User: What surface does this nanobody cover on its target, a B30.2/SPRY domain-containing protein from Episquamata?

Target sequence: FSSLSSSAPTENITLDPDTAHPRLILSEDRKSVRQGEVRQDLPDNPERFDTQTYVLGCEGFTSGRHFWEVTVGSERGWWVGVARKSVKRKGVFSSGPMEGIWVFGKRGGLIRLFSPQVLLPLKRIRVALNYEGGRVSFYDADTAALLRAFPAASFSGETLQPFFYVSAKGHLALSEGRDRQGSRFAAEYASLCHLS

Starting nanobody: QVQLVESGGGLVQAGGSLRLSCAASGFTGLITDSAWYRQAPGKQRELVAAILDDGITIYADFVKGRFTISRGNAKNTVYLQMNSLSVEDTAVYYCATGIVDGDGDEHVYWGQGTQVTVSS

Predicted complex (target, then binder):
Amino acid sequence: FSSLSSSAPTENITLDPDTAHPRLILSEDRKSVRQGEVRQDLPDNPERFDTQTYVLGCEGFTSGRHFWEVTVGSERGWWVGVARKSVKRKGVFSSGPMEGIWVFGKRGGLIRLFSPQVLLPLKRIRVALNYEGGRVSFYDADTAALLRAFPAASFSGETLQPFFYVSAKGHLALSEGRDRQGSRFAAEYASLCHLS
Amino acid sequence: QVQLVESGGGLVQAGGSLRLSCAASGFTGLITDSAWYRQAPGKQRELVAAILDDGITIYADFVKGRFTISRGNAKNTVYLQMNSLSVEDTAVYYCATGIVDGDGDEHVYWGQGTQVTVSS
């Protein structure tokens, strides 16, 4: 069975405002993010990224196979992927599996200056997480083409959350989740962070 | 301050190989993406190859498998192995590197360029 099936269930991911860098502006439904020009006056709580313009999704995964889709802009930098809940939040740090970060995308600065479309004419990215297999993979959601697959890692004992970056003036948006019949989830199915 | 120093350019016969190196120094942040660009006389500067901070590599179509971009262990050195060179590869080759500093923004730095000349 291929995890690339367009009819496979997808998660209804929402963004966690308590983790968002202060320049990131989240939509009211927490389904989209853009980077504004001005740092918002937000608490410097421990879970908030304070330097790099990152934000986490609300969903925490500790088992199973999960998929979600992200619509991305073509002119600015973005990353989509997963991170360990234990990922560093403060200061500047590298983005890779040793830091607990598995992402696909483009940073936007260097490539934007001379060849803004070189990376790819991508619009929708499917992120695939196989927790027990230790695998994170990325597909073009429109063509099902494999874009990147990480070597197997051990996630045991860690919670993984969706992870996102947008560059200056960048934006991205999460697709609504779908059940096995391809039907979109009702709004009450959406995870609202910090509702107990 | 930040300096990018290229080396390894020079004159080579068609079909030959060169290895370009670029060493970054004088920075206090994290190196992110690195790339090689080239500019032939009368042409626009064009991307040759890039290596992103997560290790993904990108090659221009004209490379056709002949070049390989790579990094040293500390990321402060980037290489371009160029094989099967042709006269059309004659250009000044520029190293470029993004660095994220304490403000969280990426700043792009450029080297001065190294000449590659391929003779027929």
């Amino acid at each position: 069975f291929s995890s690339l099936s367009s009819s496979a269930p997808t998660e209804n991911i929402t963004l966690d405002p308590d983790t968002a860098h202060p320049r990131l502006i989240l939509s009211e439904d927490r389904k989209s993010v853009r980077q504004g020009e001005v740092r918002q006056d937000l608490p410097d709580n421990p879970e908030r990224f304070d330097t790099q313009t990152y934000v986490l999704g609300c969903e925490g995964f500790t088992s199973g196979r999960h998929f979600w889709e992200v619509t991305v802009g073509s002119e600015r930098g973005w990353w989509v992927g997963v991170a360990r809940k234990s990922v560093k939040r403060k200061g500047v740090f590298s983005s890779g599996p040793m830091e607990g970060i598995w992402v696909f995308g483009k940073r936007g600065g260097l490539i934007r200056l001379f060849s803004p479309q070189v990376l790819l004419p991508l619009k929708r990215i499917r992120v695939a997480l196989n927790y027990e297999g230790g695998r994170v993979s990325f597909y073009d959601a429109d063509t099902a083409a494999l874009l990147r697959a990480f070597p197997a890692a051990s996630f045991s004992g860690e919670t993984l959350q969706p992870f996102f970056y947008v560059s200056a003036k960048g934006h991205l948006a999460l697709s609504e989740g779908r059940d096995r019949q391809g039907s979109r989830f009702a709004a009450e199915y959406a995870s609202l962070c910090h509702l107990s | 301050q930040v300096q990018l120093v290229e080396s390894g350019g020079g004159l080579v016969q068609a079909g030959g190989s060169l290895r370009l190196s670029c060493a970054a120094s004088g920075f206090t942040g994290l190196i992110t993406d690195s790339a090689w660009y080239r500019q032939a006389p009368g042409k626009q500067r064009e991307l040759v190859a890039a290596i992103l901070d997560d290790g993904i590599t990108i090659y221009a179509d004209f490379v056709k498998g002949r070049f390989t971009i790579s990094r040293g262990n500390a990321k402060n050195t980037v290489y371009l192995q160029m094989n099967s060179l042709s006269v059309e590869d004659t250009a000044v080759y520029y190293c470029a590197t993004g660095i994220v500093d304490g403000d969280g923004d990426e700043h792009v730095y450029w080297g001065q360029g190294t000449q590659v000349t391929v003779s027929s």

Expert: It covers mostly loops, where the target's positively charged R23 and R107 accompany hydrophobic residues such as V92 and L110. All structures and binding effects described here are computed, not measured. Each mutant is compared with the template, meaning the best design so far.

User: Is there any binding benefit from T32S in the binder's CDR1?

Expert: Yes, a predicted benefit, and this mutant becomes the template. Serine rests against target R107 just as threonine does, keeping the hydroxyl and shedding a methyl group. That contact doesn't explain the gain.

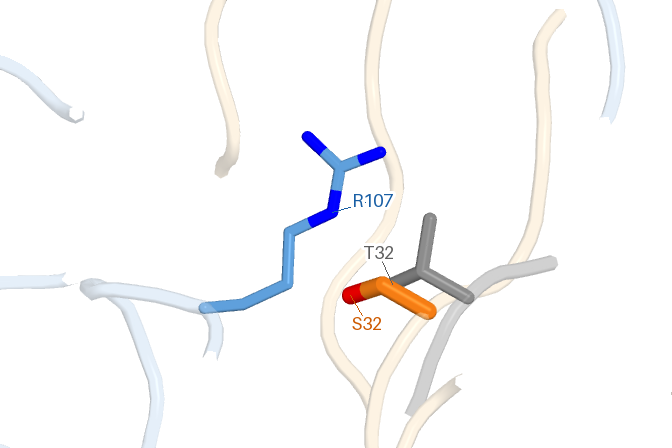
T32S beside target R107, with the old side chain gray, the new one orange and target residues blue. Throughout, dashed lines are the polar contacts of just the one model drawn; some don't hold up in repeat predictions, and the text doesn't count them.

User: Determine whether binding rises after A35D in CDR1.

Expert: No, predicted binding falls steeply. Alanine grazes target L110, while the aspartate mutant has no reliable placement. A charge is probably costly so close to a hydrophobic leucine.

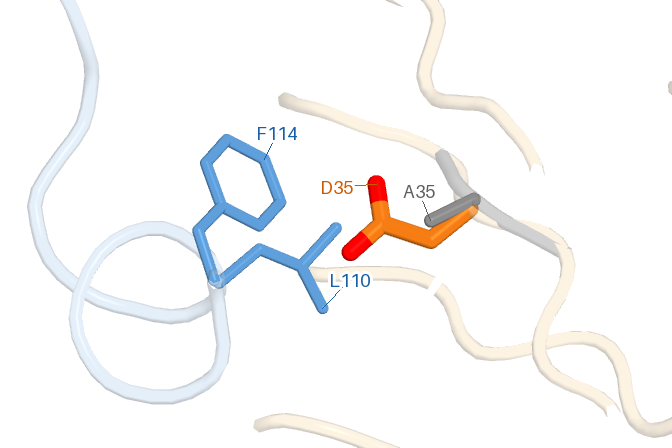
A35D laid onto the template's pose, with target L110 and F114.

User: Does the CDR1 mutant S34M bind more tightly than the template?

Expert: No, modelled binding is weaker. Serine only brushes target L110, and with methionine the binding arrangement is uncertain. There may be too little room for a long side chain.

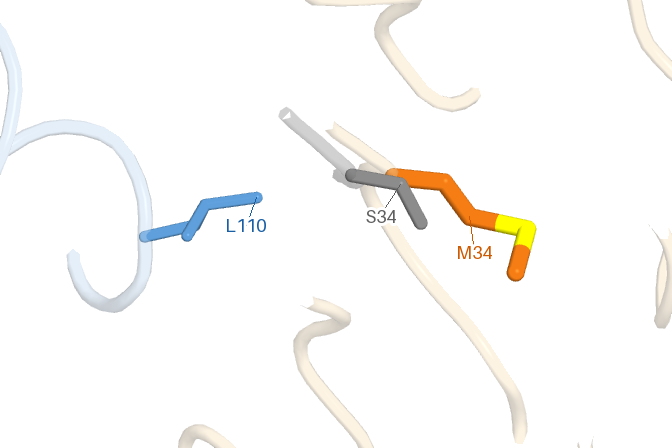
S34M with target L110.

User: Any benefit from L52F in CDR2?

Expert: None. It's predicted to be a major liability. Leucine lies against target F114, but the mutant cannot be placed with confidence. Both side chains are hydrophobic, so the ring's size or rigidity is the likelier problem.

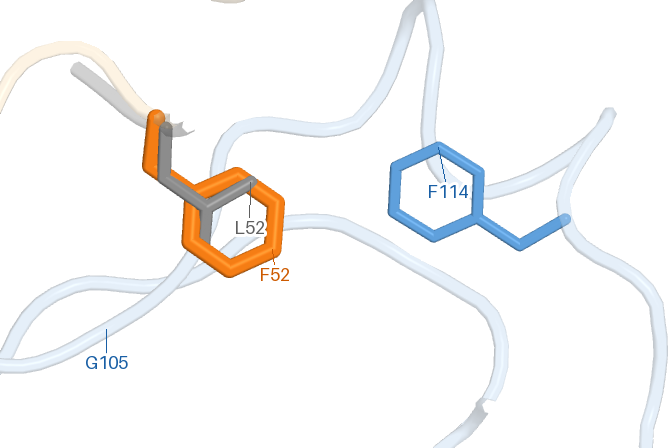
L52F overlaid on the template's pose, with target G105 and F114.

User: Does binding rise after S34T?

Expert: No, it is expected to fall. Serine's light touch on target L110 gives way to an unresolved pose. Threonine retains the hydroxyl, which suggests that even an extra methyl is unwelcome here.

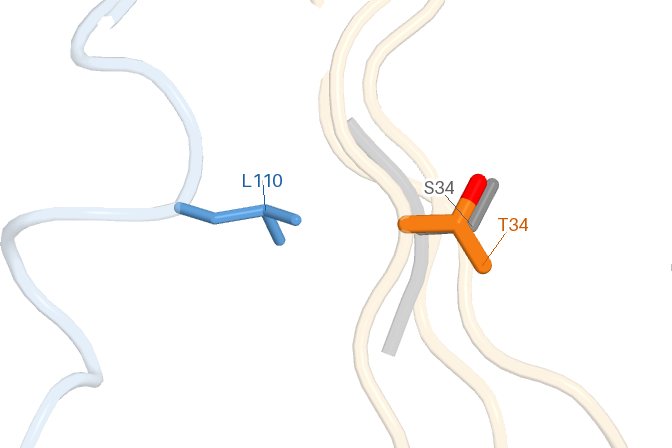
S34T with target L110.

User: Does D103K, in CDR3, give a tighter binder than the template?

Expert: No, computed binding is much weaker. Binder D103 has a backbone hydrogen bond with target R23, and no dependable pose emerges with lysine. Reversing the charge near that arginine may repel the loop.

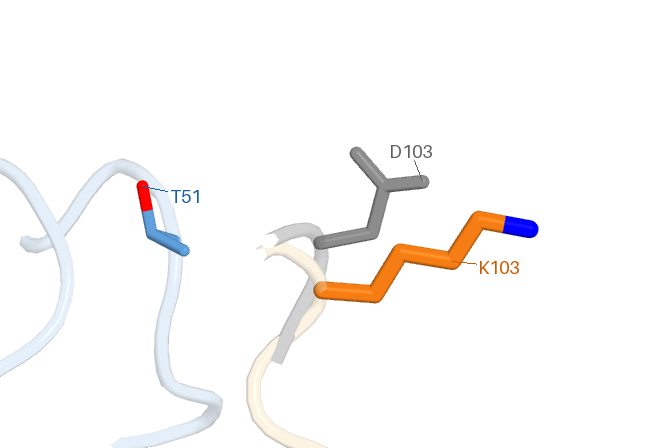
D103K with target T51.

User: Is anything gained from D53M in CDR2?

Expert: Nothing, and the predicted loss is large. Aspartate sits against target W79 and forms a salt bridge with target R107. The mutant's contacts are uncertain, but neutral methionine cannot supply that charge pairing, a plausible cause of the loss.

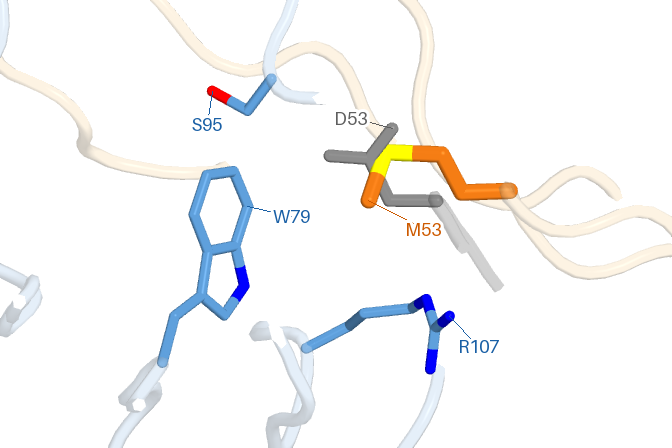
D53M with target W79, S95 and R107.

User: Determine whether binding rises after V100A in CDR3.

Expert: No, it drops sharply in the prediction. Valine makes only marginal contact with target R107, yet the alanine mutant lacks a convincing pose. So faint a contact doesn't account for so large an effect.

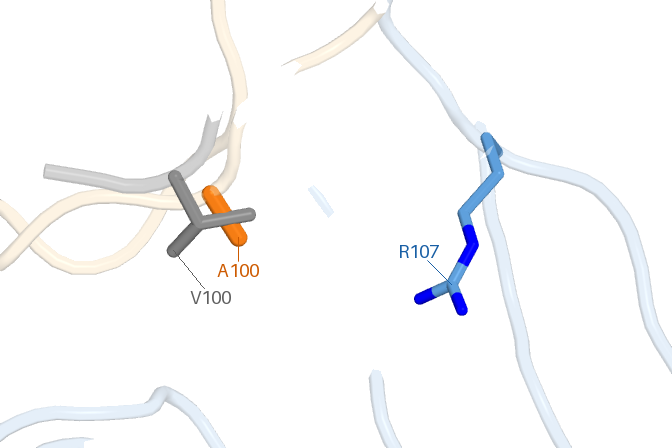
V100A with target R107.

User: Does the CDR2 mutant A50Y hold the target more tightly than the template does?

Expert: No, predicted binding is far weaker. Alanine fits against target F114, whereas tyrosine leaves the complex poorly defined. Its ring probably crowds a spot suited to a methyl group.

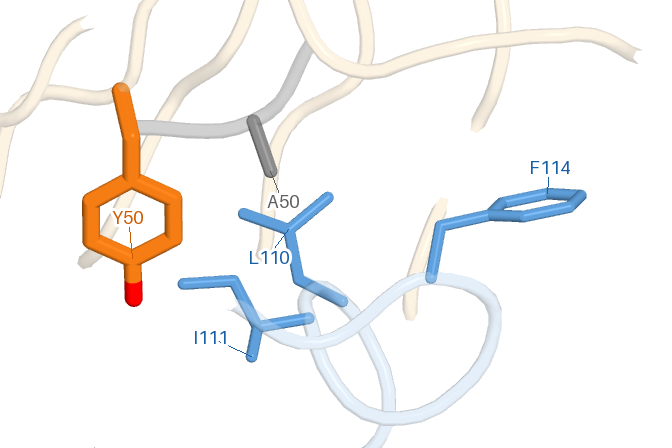
A50Y with target L110, I111 and F114.

User: Any binding benefit from E106F in CDR3?

Expert: None. It's modelled as a severe liability. Glutamate lies along target R107 and G109 and hydrogen-bonds to the G109 backbone. The mutant has no trustworthy pose, perhaps because phenylalanine's side chain cannot make that bond.

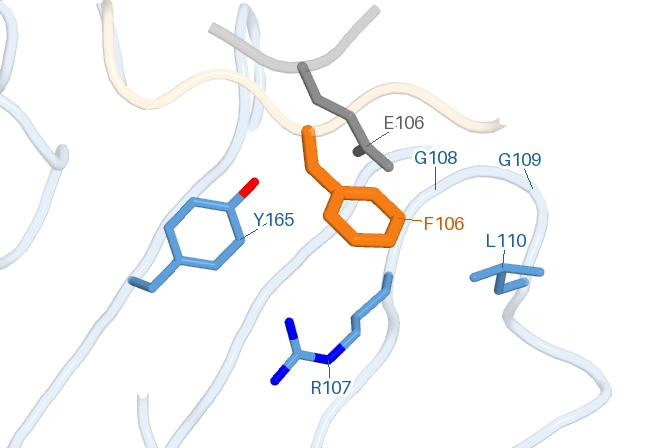
E106F with target R107, G108, G109, L110 and Y165.

User: Does binding go up after D53E?

Expert: Yes, predicted binding rises, and D53E joins T32S in the template. Glutamate preserves the packing against target W79 and the salt bridge with target R107, while binder I56 gains contact with target R148. The extra methylene may let CDR2 settle better with the charges still paired.

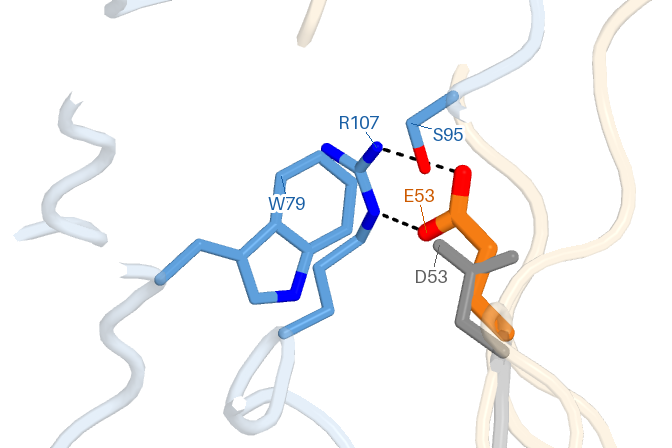
D53E with target W79, S95 and R107.

User: Does the S34I mutant bind more tightly than this template?

Expert: No, binding is expected to be much weaker. Serine skims target L110, and the isoleucine mutant has no clear placement. Methionine, threonine and isoleucine are all larger than serine, so limited space is a reasonable reading.

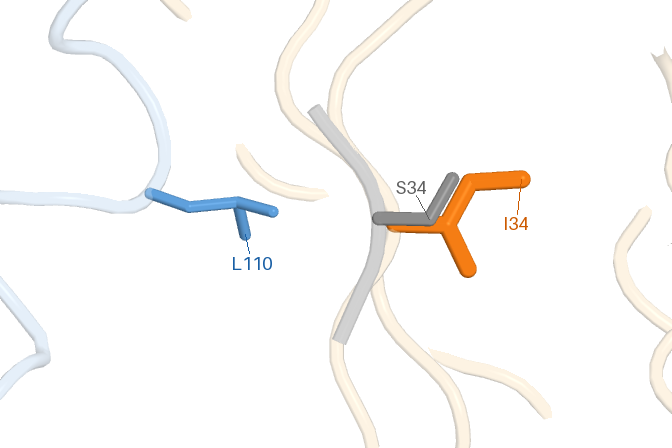
S34I laid onto the template's pose, with target L110.

User: Does E106H bring any benefit?

Expert: None. It carries a heavy predicted penalty. Glutamate contacts target R107 and hydrogen-bonds to the backbone of target G109, while histidine leaves the pose in doubt. Polar and nonpolar rings both fare badly, suggesting that glutamate's charge or flexible reach matters.

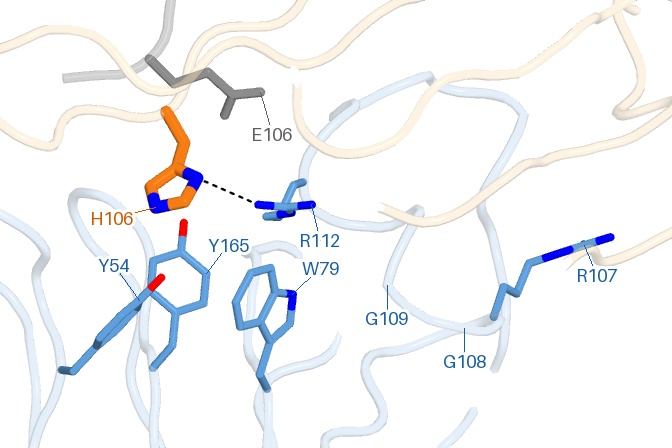
E106H with target Y54, W79, R107, G108, G109, R112 and Y165.

User: Determine whether binding rises after I56Y in CDR2.

Expert: Yes, computed binding rises greatly, and the template takes on I56Y. Isoleucine rests on target F104 and R148. Tyrosine keeps the R148 contact and adds a hydrogen bond to the backbone of target L147. A flat ring suits arginine and a hydroxyl suits exposed backbone, which may explain the gain.

Elsewhere, binder D33 now meets target I111 and binder W110 meets target L110, while binder D54 loses its packing and backbone hydrogen bond with target R148.

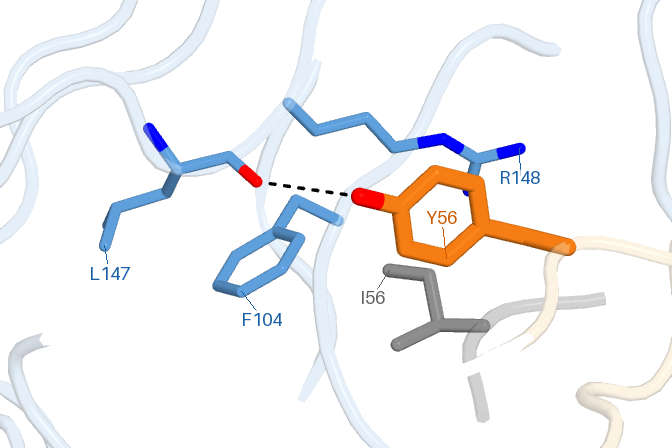
I56Y with target F104, L147 and R148.

User: Is the E53Y mutant a tighter binder than the updated template?

Expert: No, modelled binding is far weaker. Glutamate touches target W79, hydrogen-bonds to S95 and pairs with R107. Tyrosine lies against target W79 and S95 and hydrogen-bonds to S94 and the S95 backbone, but these apparently cannot make up for the salt bridge.

Binder L30 and V108 gain contacts with target F93 and G109, respectively. However, binder Y37 and Y56 lose their hydrogen bonds to the target backbone, and binder A50 parts from target I111.

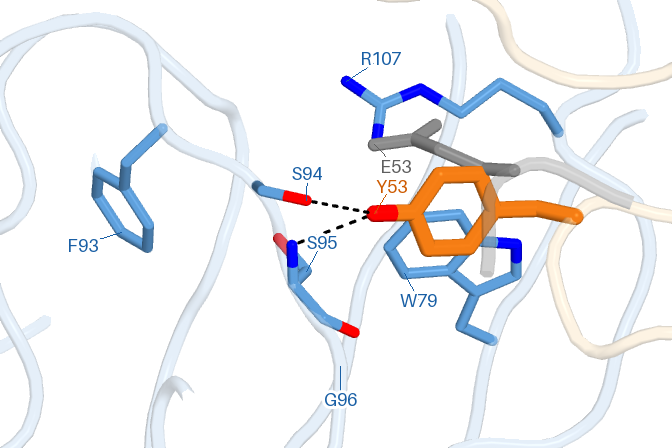
E53Y with target W79, F93, S94, S95, G96 and R107.

User: Any benefit from E53K?

Expert: None. It's a serious predicted liability, with no credible pose. Lysine puts a positive charge where glutamate pairs with target R107, so attraction probably turns into repulsion.

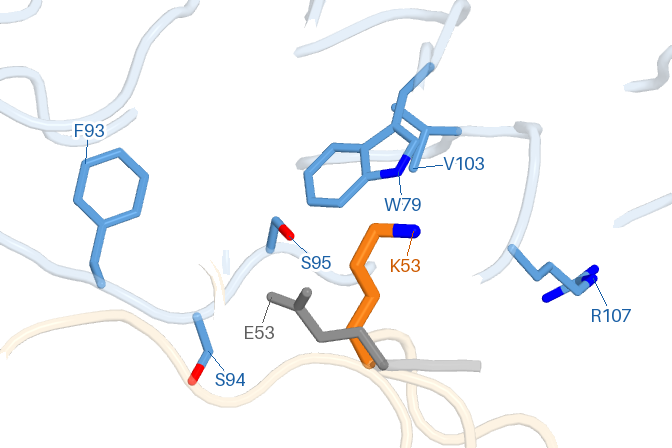
E53K with target W79, F93, S94, S95, V103 and R107.

User: Does binding rise after E53D?

Expert: No, it is predicted to fall a long way. Aspartate keeps the hydrogen bond to target S95 and the salt bridge with R107, but in this template it loses the W79 contact. Binder L30, Y37 and L47 pick up target F93, L113 and F114, respectively, while binder D33 and A50 leave target I111 and binder A96 leaves target L110. The shorter acid seems to maintain its salt bridge at the price of shifting the interface.

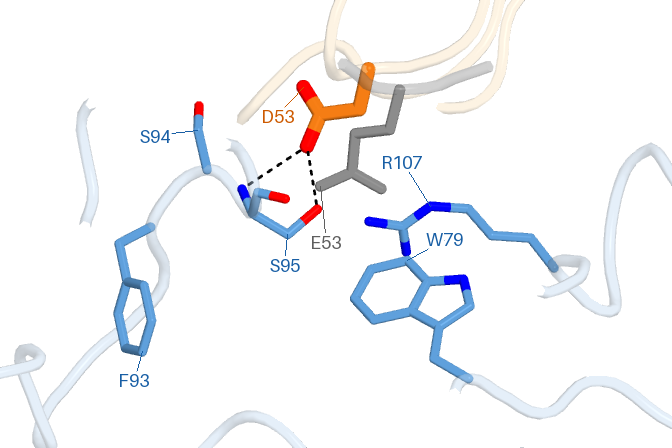
E53D with target W79, F93, S94, S95 and R107.

User: Which design ranks highest overall?

Expert: The one with the replacements T32S, D53E and I56Y. Its predicted binding is far better than the starting nanobody's, and its interface is modelled with confidence.

Its sequence: QVQLVESGGGLVQAGGSLRLSCAASGFTGLISDSAWYRQAPGKQRELVAAILEDGYTIYADFVKGRFTISRGNAKNTVYLQMNSLSVEDTAVYYCATGIVDGDGDEHVYWGQGTQVTVSS

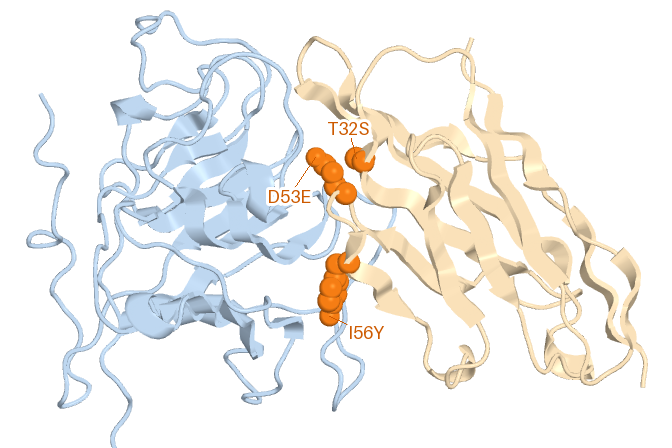
The whole complex, with the target pale blue, the binder pale orange and the side chains from T32S, D53E and I56Y as orange spheres.

User: What does this target want from a binder?

Expert: The predictions favor acids facing its arginines: binder E53 with target R107, D54 with R148 and D105 with R23. Length counts as well as charge at binder position 53, where glutamate outranks aspartate. Binder S32, V100 and E106 also surround target R107, and binder D33 hydrogen-bonds to its backbone.

They also favor close hydrophobic packing, with binder A35, A96, V108 and W110 around target L110, binder A50 against target I111, and binder L30 against target V92. The binder's tyrosines supply hydrogen bonds to the target backbone, Y37 at L110 and Y56 at L147.

In the binder, the predictions argue against extra bulk at S34, A50 or L52, an acid at A35, trimming V100, a ring at E106, lysine at D103, and any loss of negative charge at E53.